# Mutations in a minibinder against stress-induced phosphoprotein 1

The target was stress-induced phosphoprotein 1 from Strongyloidea.

Target sequence: MTGENCIKRDPKFVKGYIRKGAVLTAMREWTKAKRAYEDALTIDPSNVEAIEGLRNCFCSNDEDPEKARERALEDPEVQAILRDLGMRLLLEQMSQDPGAVREHLQNPDIAAKLLKLREAGIIQMR

Starting binder: SSEEERRARLRLASNPPFMMLRIAIAIVIAIQQGKDELAEELWDFMEEFFESVKRGDEEALKDQMRRLRRYLRLLN

Predicted structure:
């Protein structure tokens, strides 16, 4: 018996993920809530609470995209990234010299900050 | 929705620096996925988009917005 199999079948871990999803939903962390409910469904694919929780996150996420962006822009982590001097320089050079942007994107710090902006929900993948 | 919300949505969706930011993020993701040819396509796309903004080519910009959506789905 492996630890992975034991964990995947343990009802306590399913309830843990559902509670995590519910807390994140109350905090309006829709993307993180969705991930928690999906983790619960990996263990118990027919769990009614996880299915309903995921559906609620999906319906909330499908509302006005503009409001979703406004909420992401209020995130203090996103605001700190956008105030960052390196990010401000990148944004200025984007409007003047796209070739300079290529040089900036090779900087791992800039790349990591851009990925955090995506993680915060500013870019939509569908 | 209010007219003010509609106007804000249109400005944000067509804001060239915001579109450039989305393209830059797509490039970073493509590189992380090891998709070097797609990353080069996205670099060429970024320059194409910038040129279209500079000359005010509204029809090209509409096409490029549709193409960007397709790129984002490929990176999914």
């Amino acid at each position: 018996m492996t630890g992975e199999n034991c964990i995947k079948r343990d009802p306590k871990f399913v309830k843990g993920y559902i509670r995590k999803g519910a807390v994140l939903t109350a905090m309006r962390e829709w993307t993180k809530a969705k991930r928690a409910y999906e983790d619960a469904l990996t263990i118990d694919p027919s769990n009614v609470e996880a299915i309903e929780g995921l559906r609620n996150c999906f319906c909330s996420n499908d509302e006005d995209p503009e409001k979703a962006r406004e909420r992401a822009l209020e995130d203090p982590e996103v605001q700190a990234i956008l105030r960052d001097l390196g990010m401000r320089l990148l944004l200025e050079q984007m409007s003047q010299d796209p070739g300079a942007v290529r040089e900036h994107l090779q900087n791992p710090d800039i790349a990591a900050k851009l990925l955090k902006l995506r993680e915060a929900g500013i870019i939509q993948m569908r | 929705s209010s007219e003010e919300e509609r106007r804000a949505r249109l400005r944000l969706a067509s804001n060239p620096p915001f579109m450039m930011l989305r393209i830059a993020i797509a490039i970073v993701i493509a590189i992380q996925q090891g998709k070097d040819e797609l990353a080069e396509e996205l670099w060429d796309f970024m320059e194409e988009f910038f040129e279209s903004v500079k000359r005010g080519d509204e029809e090209a910009l509409k096409d490029q917005m549709r193409r960007l959506r397709r790129y984002l789905r490929l990176l999914n």

All structures and binding effects described here were predicted by computation, and none was measured.

## L21F

Leu21, in binder helix 1, lay against target Leu91 and Met94. When it became phenylalanine, the modelled interface deteriorated, and the starting design remained the running best. The candidate could not be placed reliably, perhaps because a rigid ring suited this hydrophobic patch less well than leucine.

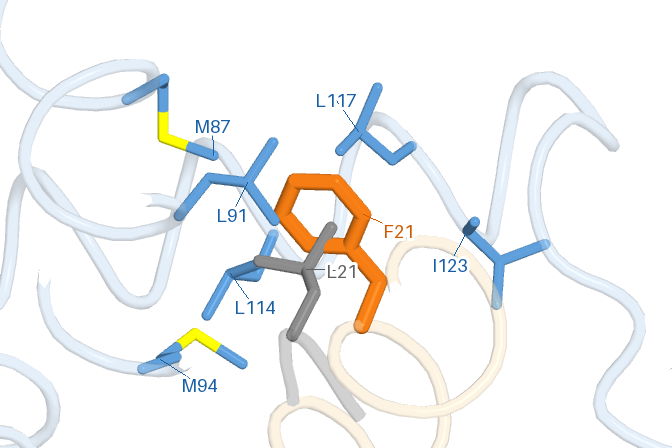
L21F near target Leu91, Met94 and Ile123, with the old side chain in gray, the new one in orange and target residues in blue. Only one of the repeated predictions is pictured each time, with dashes for its possible hydrogen bonds; the text goes by what most predictions agree on, which may be fewer bonds.

## F50M

Methionine replaced Phe50 of binder helix 2, which touched target Ser95, Gln96 and Pro98. The predicted effect was negative. The binder shifted and its Phe18 reached target Ile123, but Met50 retained only Pro98. A flexible chain probably covered this surface less well than a flat ring.

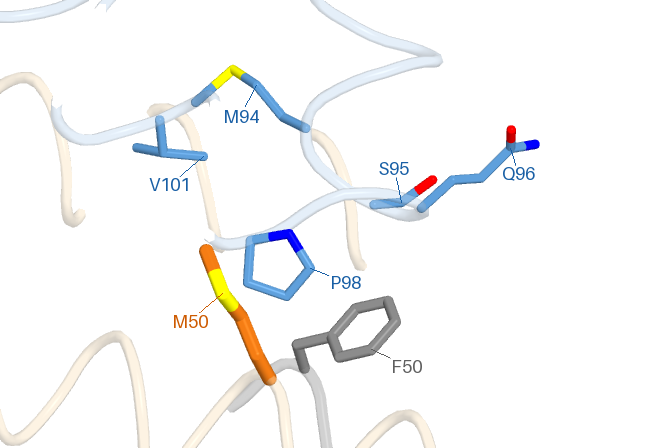
F50M beside target Ser95, Gln96 and Pro98.

## E40R

This mutation reversed the charge of Glu40 in binder helix 2, the salt-bridge partner of target Arg102. The modelled interface deteriorated sharply, and no dependable binding mode emerged. The likely cause was an attraction turned into a repulsion between two arginines.

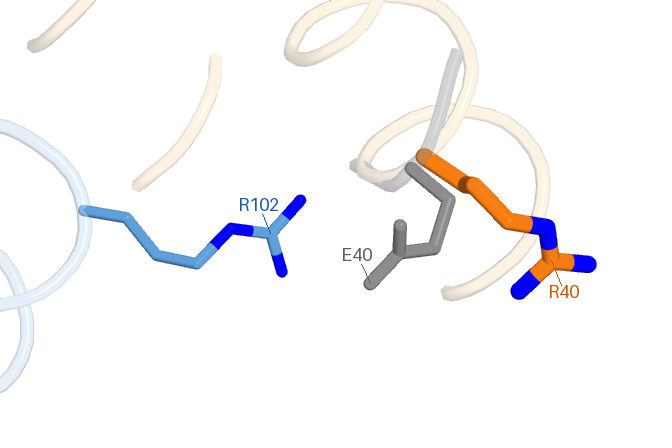
E40R with target Arg102, the candidate overlaid on the earlier pose.

## M20I/L21A/R69Q

In binder helix 1, Met20 contacted target Met94, and Leu21 contacted both Leu91 and Met94. The binder's own Arg69, in helix 3, grazed target Arg126. Mutating all three had a strongly negative predicted effect and left the binder's placement uncertain. Alanine may have opened a cavity at position 21, although its share could not be separated.

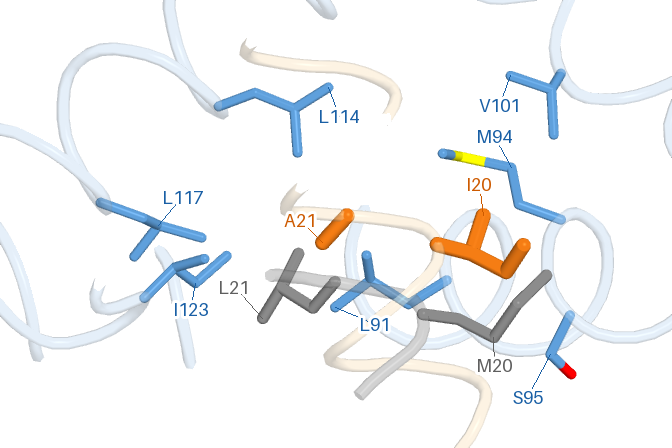
M20I and L21A near target Leu91, Met94 and Ser95.

## M20Y

Binder Met20, resting on target Met94, was changed to tyrosine. The predicted effect was neutral, and the mutation was not kept. Tyr20 touched target Met94 and Ser95, and binder Met46 gained target Pro98, so a ring apparently fitted here without adding any advantage.

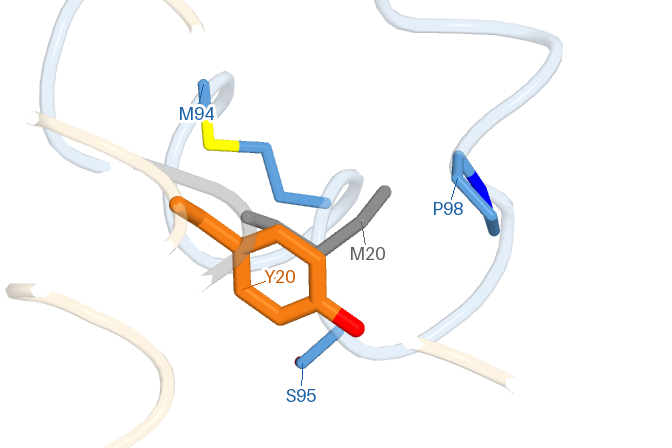
M20Y beside target Met94, Ser95 and Pro98.

## A24F

Phenylalanine replaced Ala24 of binder helix 1, whose methyl group met target Leu105. The modelled interface deteriorated, with no well-defined arrangement of the two chains. The helix probably approached the target too closely here to admit a large side chain.

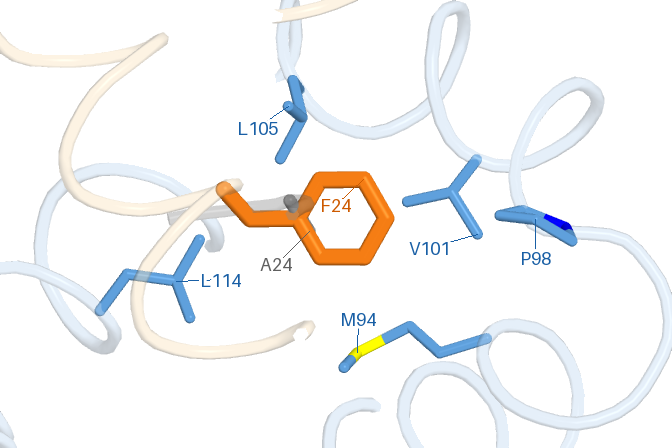
A24F among target Met94, Val101, Leu105 and Leu114.

## R9I

Arg9, early in binder helix 1, leaned on target Glu66. With isoleucine in its place, the modelled interface was about as good as before, and the running best stood. Ile9 met target Leu73 instead, binder Phe18 reached target Ile123, and binder Arg22 hydrogen-bonded to the backbone of target Arg126. These gains may only have offset the lost contact.

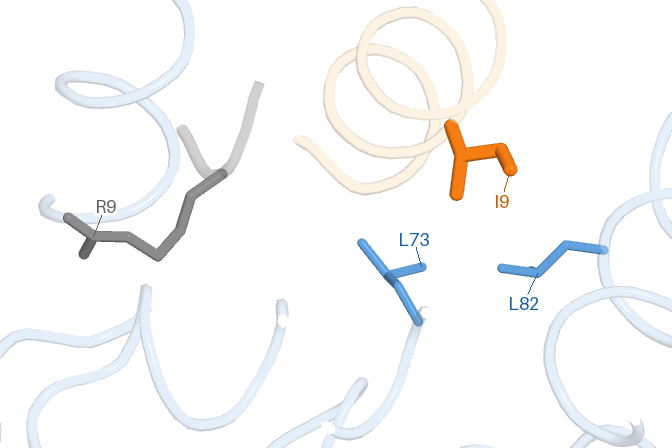
R9I near target Leu73 and Leu82, the earlier binder overlaid on the new pose.

## A24R/E40D/R73Q

Before these mutations, binder Ala24 touched target Leu105, binder Glu40 paired with target Arg102, and Arg73 in binder helix 3 had no lasting contact. The predicted effect was strongly negative, and the complex could not be modelled with confidence. Arginine may have forced bulk and charge into a hydrophobic site, while the shorter aspartate may have struggled to reach Arg102.

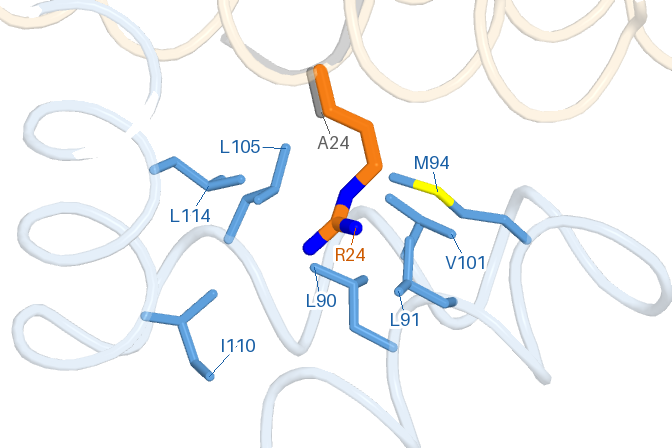
A24R among target Met94, Val101, Leu105 and Leu114, the candidate overlaid on the earlier pose.

## F50L

Leucine took the place of binder Phe50, which covered target Ser95, Gln96 and Pro98. The modelled interface deteriorated. Leu50 touched target Met94, Ser95 and Pro98, and binder Phe18 gained target Ile123, but binder Met46 lost target Val101. As with methionine, the result suggested a preference for a ring.

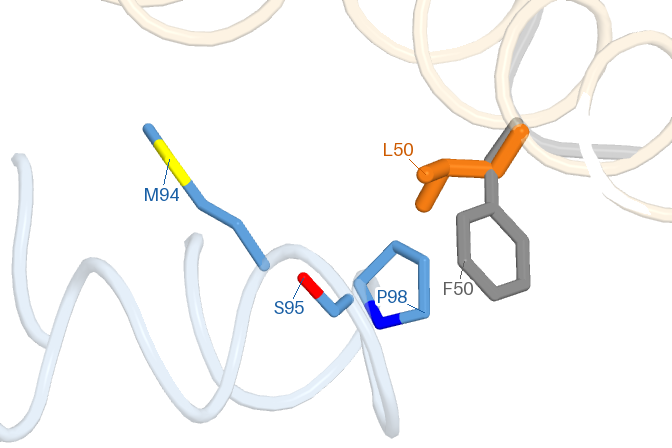
F50L beside target Met94, Ser95 and Pro98, the earlier binder overlaid on the new pose.

## P17L

Pro17 of binder helix 1, in marginal contact with target Met94, became leucine. The predicted effect was positive, making this candidate the running best. Leu17 settled against Met94 in a shifted pose, where binder Phe18 traded target Arg69 for Ile123 and binder Met46 gained target Pro98. Leucine probably offered longer hydrophobic reach, and removing proline may also have steadied the helix.

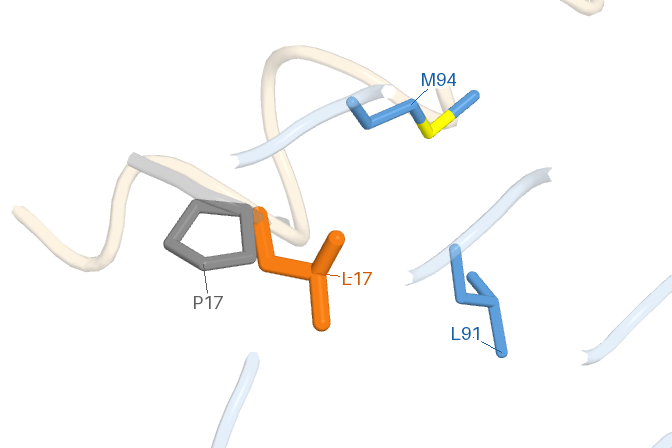
P17L near target Leu91 and Met94, the earlier binder overlaid on the new pose.

## R9P/L21F/Q32E/E59F

In the running best, binder Leu21 contacted target Leu91, Met94 and Ile123, and binder Gln32 brushed target Leu115. Binder Arg9 and Glu59 had no persistent partners. With all four mutated, the modelled interface deteriorated severely. Phe21 added target Leu114, but the binder moved and its Val28 lost target Leu105; the other new residues gained nothing. Phe21 had already been unfavorable alone, and Pro9 may have disrupted helix 1.

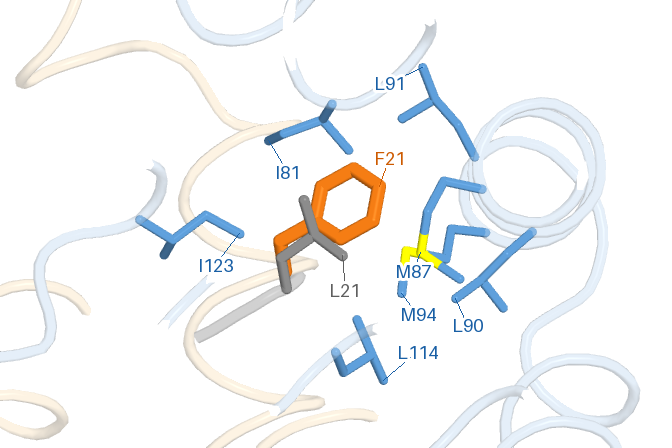
L21F among target Leu91, Met94, Leu114 and Ile123, the earlier binder overlaid on the new pose.

## V28I

Val28 of binder helix 1 sat against target Leu105, Ala111 and Leu115. Isoleucine improved the modelled interface and was carried forward with Leu17. The pose adjusted, and Ile28 kept all three contacts while adding target Leu114. Its extra carbon probably filled spare room in this hydrophobic patch.

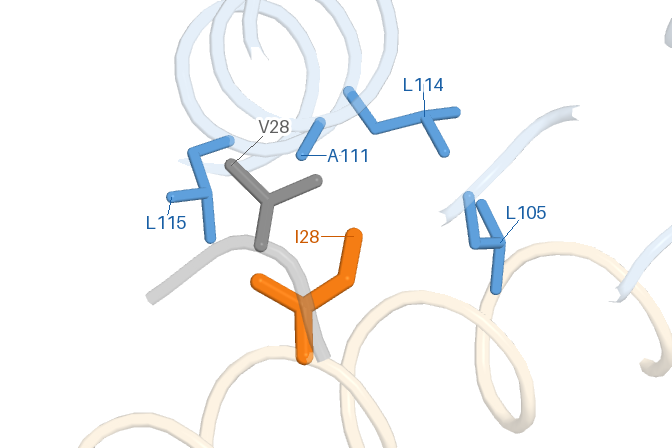
V28I among target Leu105, Ala111, Leu114 and Leu115.

## I29E

Glutamate replaced Ile29 of binder helix 1, which lay on target Leu115 and Arg118. The predicted effect was strongly negative. Glu29 formed a salt bridge with Arg118 but gave up Leu115, and the charge pair presumably could not repay the lost hydrophobic packing.

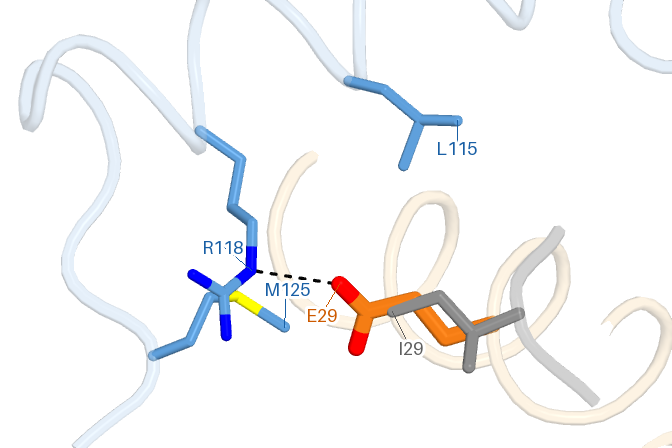
I29E near target Leu115, Arg118 and Met125.

## R22L

Arg22 of binder helix 1 hydrogen-bonded to the backbone of target Gln124 and Arg126 and rested on Met125. On its mutation to leucine, the modelled interface deteriorated greatly. No reliable pose remained, possibly because a leucine side chain cannot donate the hydrogen bonds that held the target's terminal loop.

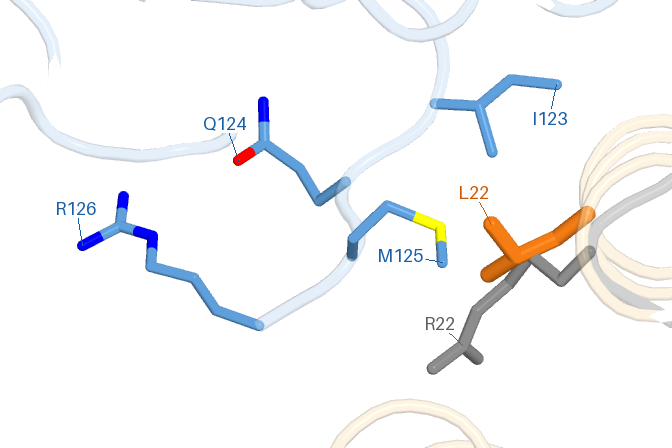
R22L beside target Gln124, Met125 and Arg126.

## F50H

Binder Phe50, still on target Ser95, Gln96 and Pro98, was changed to histidine. The predicted effect was neutral, so the running best kept phenylalanine. In a shifted pose, His50 retained Ser95 and Pro98. Its flat ring may explain why it was tolerated where methionine and leucine were not.

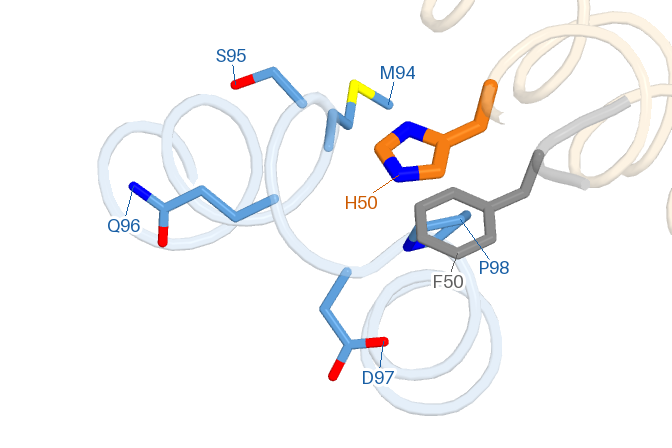
F50H beside target Ser95, Gln96 and Pro98.

## R6N/L10N/I28V/E40Q

Binder Ile28 touched target Leu105, Ala111, Leu114 and Leu115, and binder Glu40 paired with target Arg102; binder Arg6 and Leu10 had no regular contact. Together the mutations had a strongly negative predicted effect. Val28 kept only Ala111 and Leu115, Gln40 merely grazed Arg102, and neither asparagine engaged the target. As the binder shifted, its Leu17 lost target Met94 and its Arg22 lost the bond to target Arg126 while gaining Ile123. The missing salt bridge and thinner packing probably both mattered.

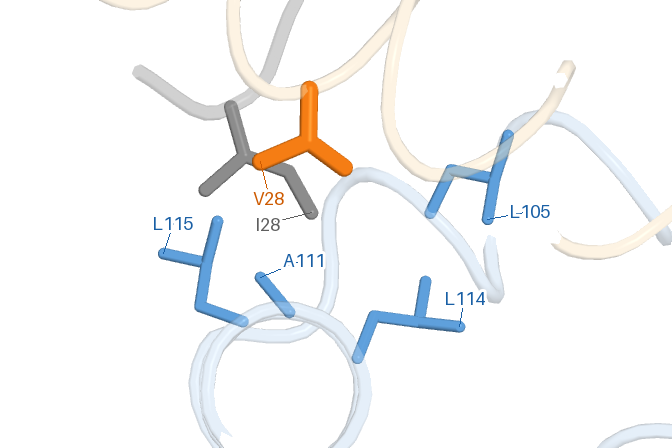
I28V among target Leu105, Ala111, Leu114 and Leu115.

## N15E/I25V/I31M

Of these three residues in binder helix 1, only Ile25 consistently met the target, at Leu114, Arg118, Ile123 and Met125. The modelled interface improved, and all three mutations entered the running best. Val25 kept the same partners, and neither Glu15 nor Met31 found a stable one, so the contacts did not explain the gain.

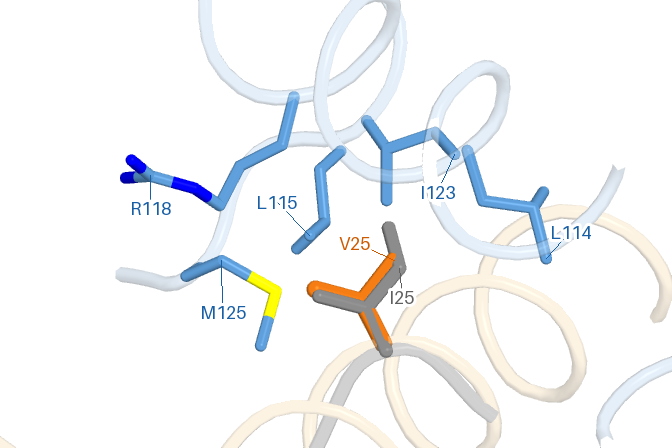
I25V among target Leu114, Arg118, Ile123 and Met125.

## E47L

Leucine replaced Glu47 of binder helix 2, which had no sustained target contact. The modelled interface neither improved nor deteriorated, and the mutation was dropped. Leu47 reached target Pro98 and binder Ile27 met target Leu105, but further packing on the already covered Pro98 perhaps added little.

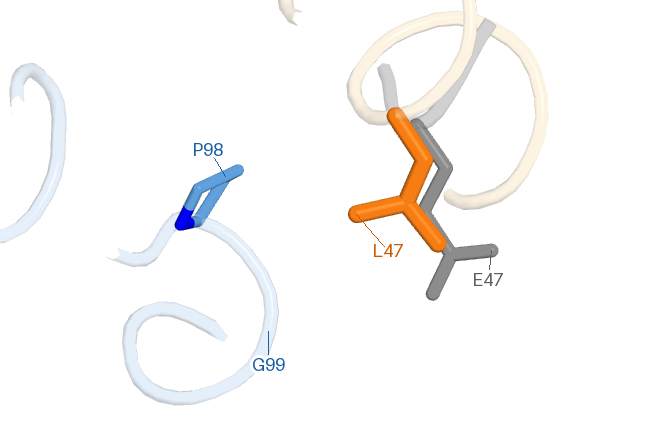
E47L near target Pro98 and Gly99.

## F18M/W43F/F50H/L68F

Binder Phe18 lay on target Arg69. In binder helix 2, Trp43 covered target Val101, Arg102 and Leu105, and Phe50 covered target Ser95, Gln96 and Pro98; Leu68 of binder helix 3 had no lasting contact. The predicted effect was positive, and the candidate became the running best. Met18 kept Arg69 and added target Ile123, Phe43 kept Arg102 and Leu105, His50 kept Pro98, and Phe68 skimmed target Met125. Binder Ile27 and Ile28 gained target Leu105, and binder Glu47 gained Pro98. Smaller side chains may have let the helices seat more closely, but no single mutation could be credited.

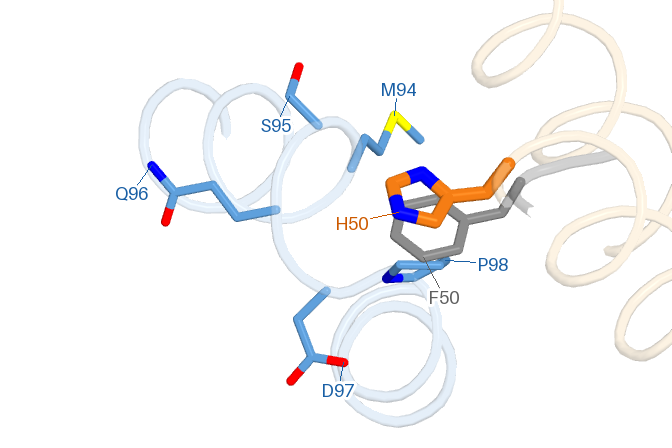
F50H, one of the four mutations, beside target Ser95, Gln96 and Pro98.

## Final design

The best design overall carried N15E/P17L/F18M/I25V/V28I/I31M/W43F/F50H/L68F. Its interface was predicted with confidence and was greatly improved over the start.

Final binder: SSEEERRARLRLASEPLMMMLRIAVAIIIAMQQGKDELAEELFDFMEEFHESVKRGDEEALKDQMRRFRRYLRLLN

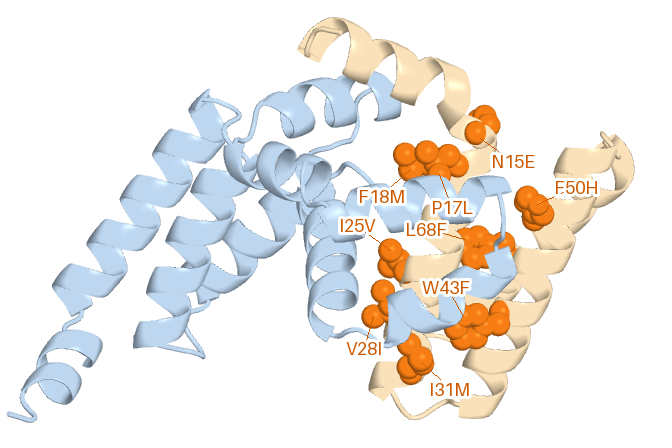
The final complex, with the target in pale blue, the binder in pale orange and the mutated side chains as orange spheres.

## What the predictions favored

The predictions favored a hydrophobic face on binder helix 1 with closely matched side-chain sizes. Leucines at 17 and 21 and methionine at 20 covered target Met94, alanine at 24 sat against target Leu105, and valine at 25 and isoleucine at 28 filled the patch around target Leu114. Two polar anchors accompanied this face: binder Arg22, bonded to the backbone of the target's terminal loop, and binder Glu40, paired with target Arg102. In binder helix 2, an aromatic residue at 43 lay over target Arg102 and Leu105, and position 50 did best with a flat ring against target Pro98.

On the binder, the models disfavored phenylalanine at 21, bulk at 24, leucine at 22, charge reversal at 40, and methionine or leucine at 50. They also disfavored exchanging the hydrophobic contact at 29 for a salt bridge.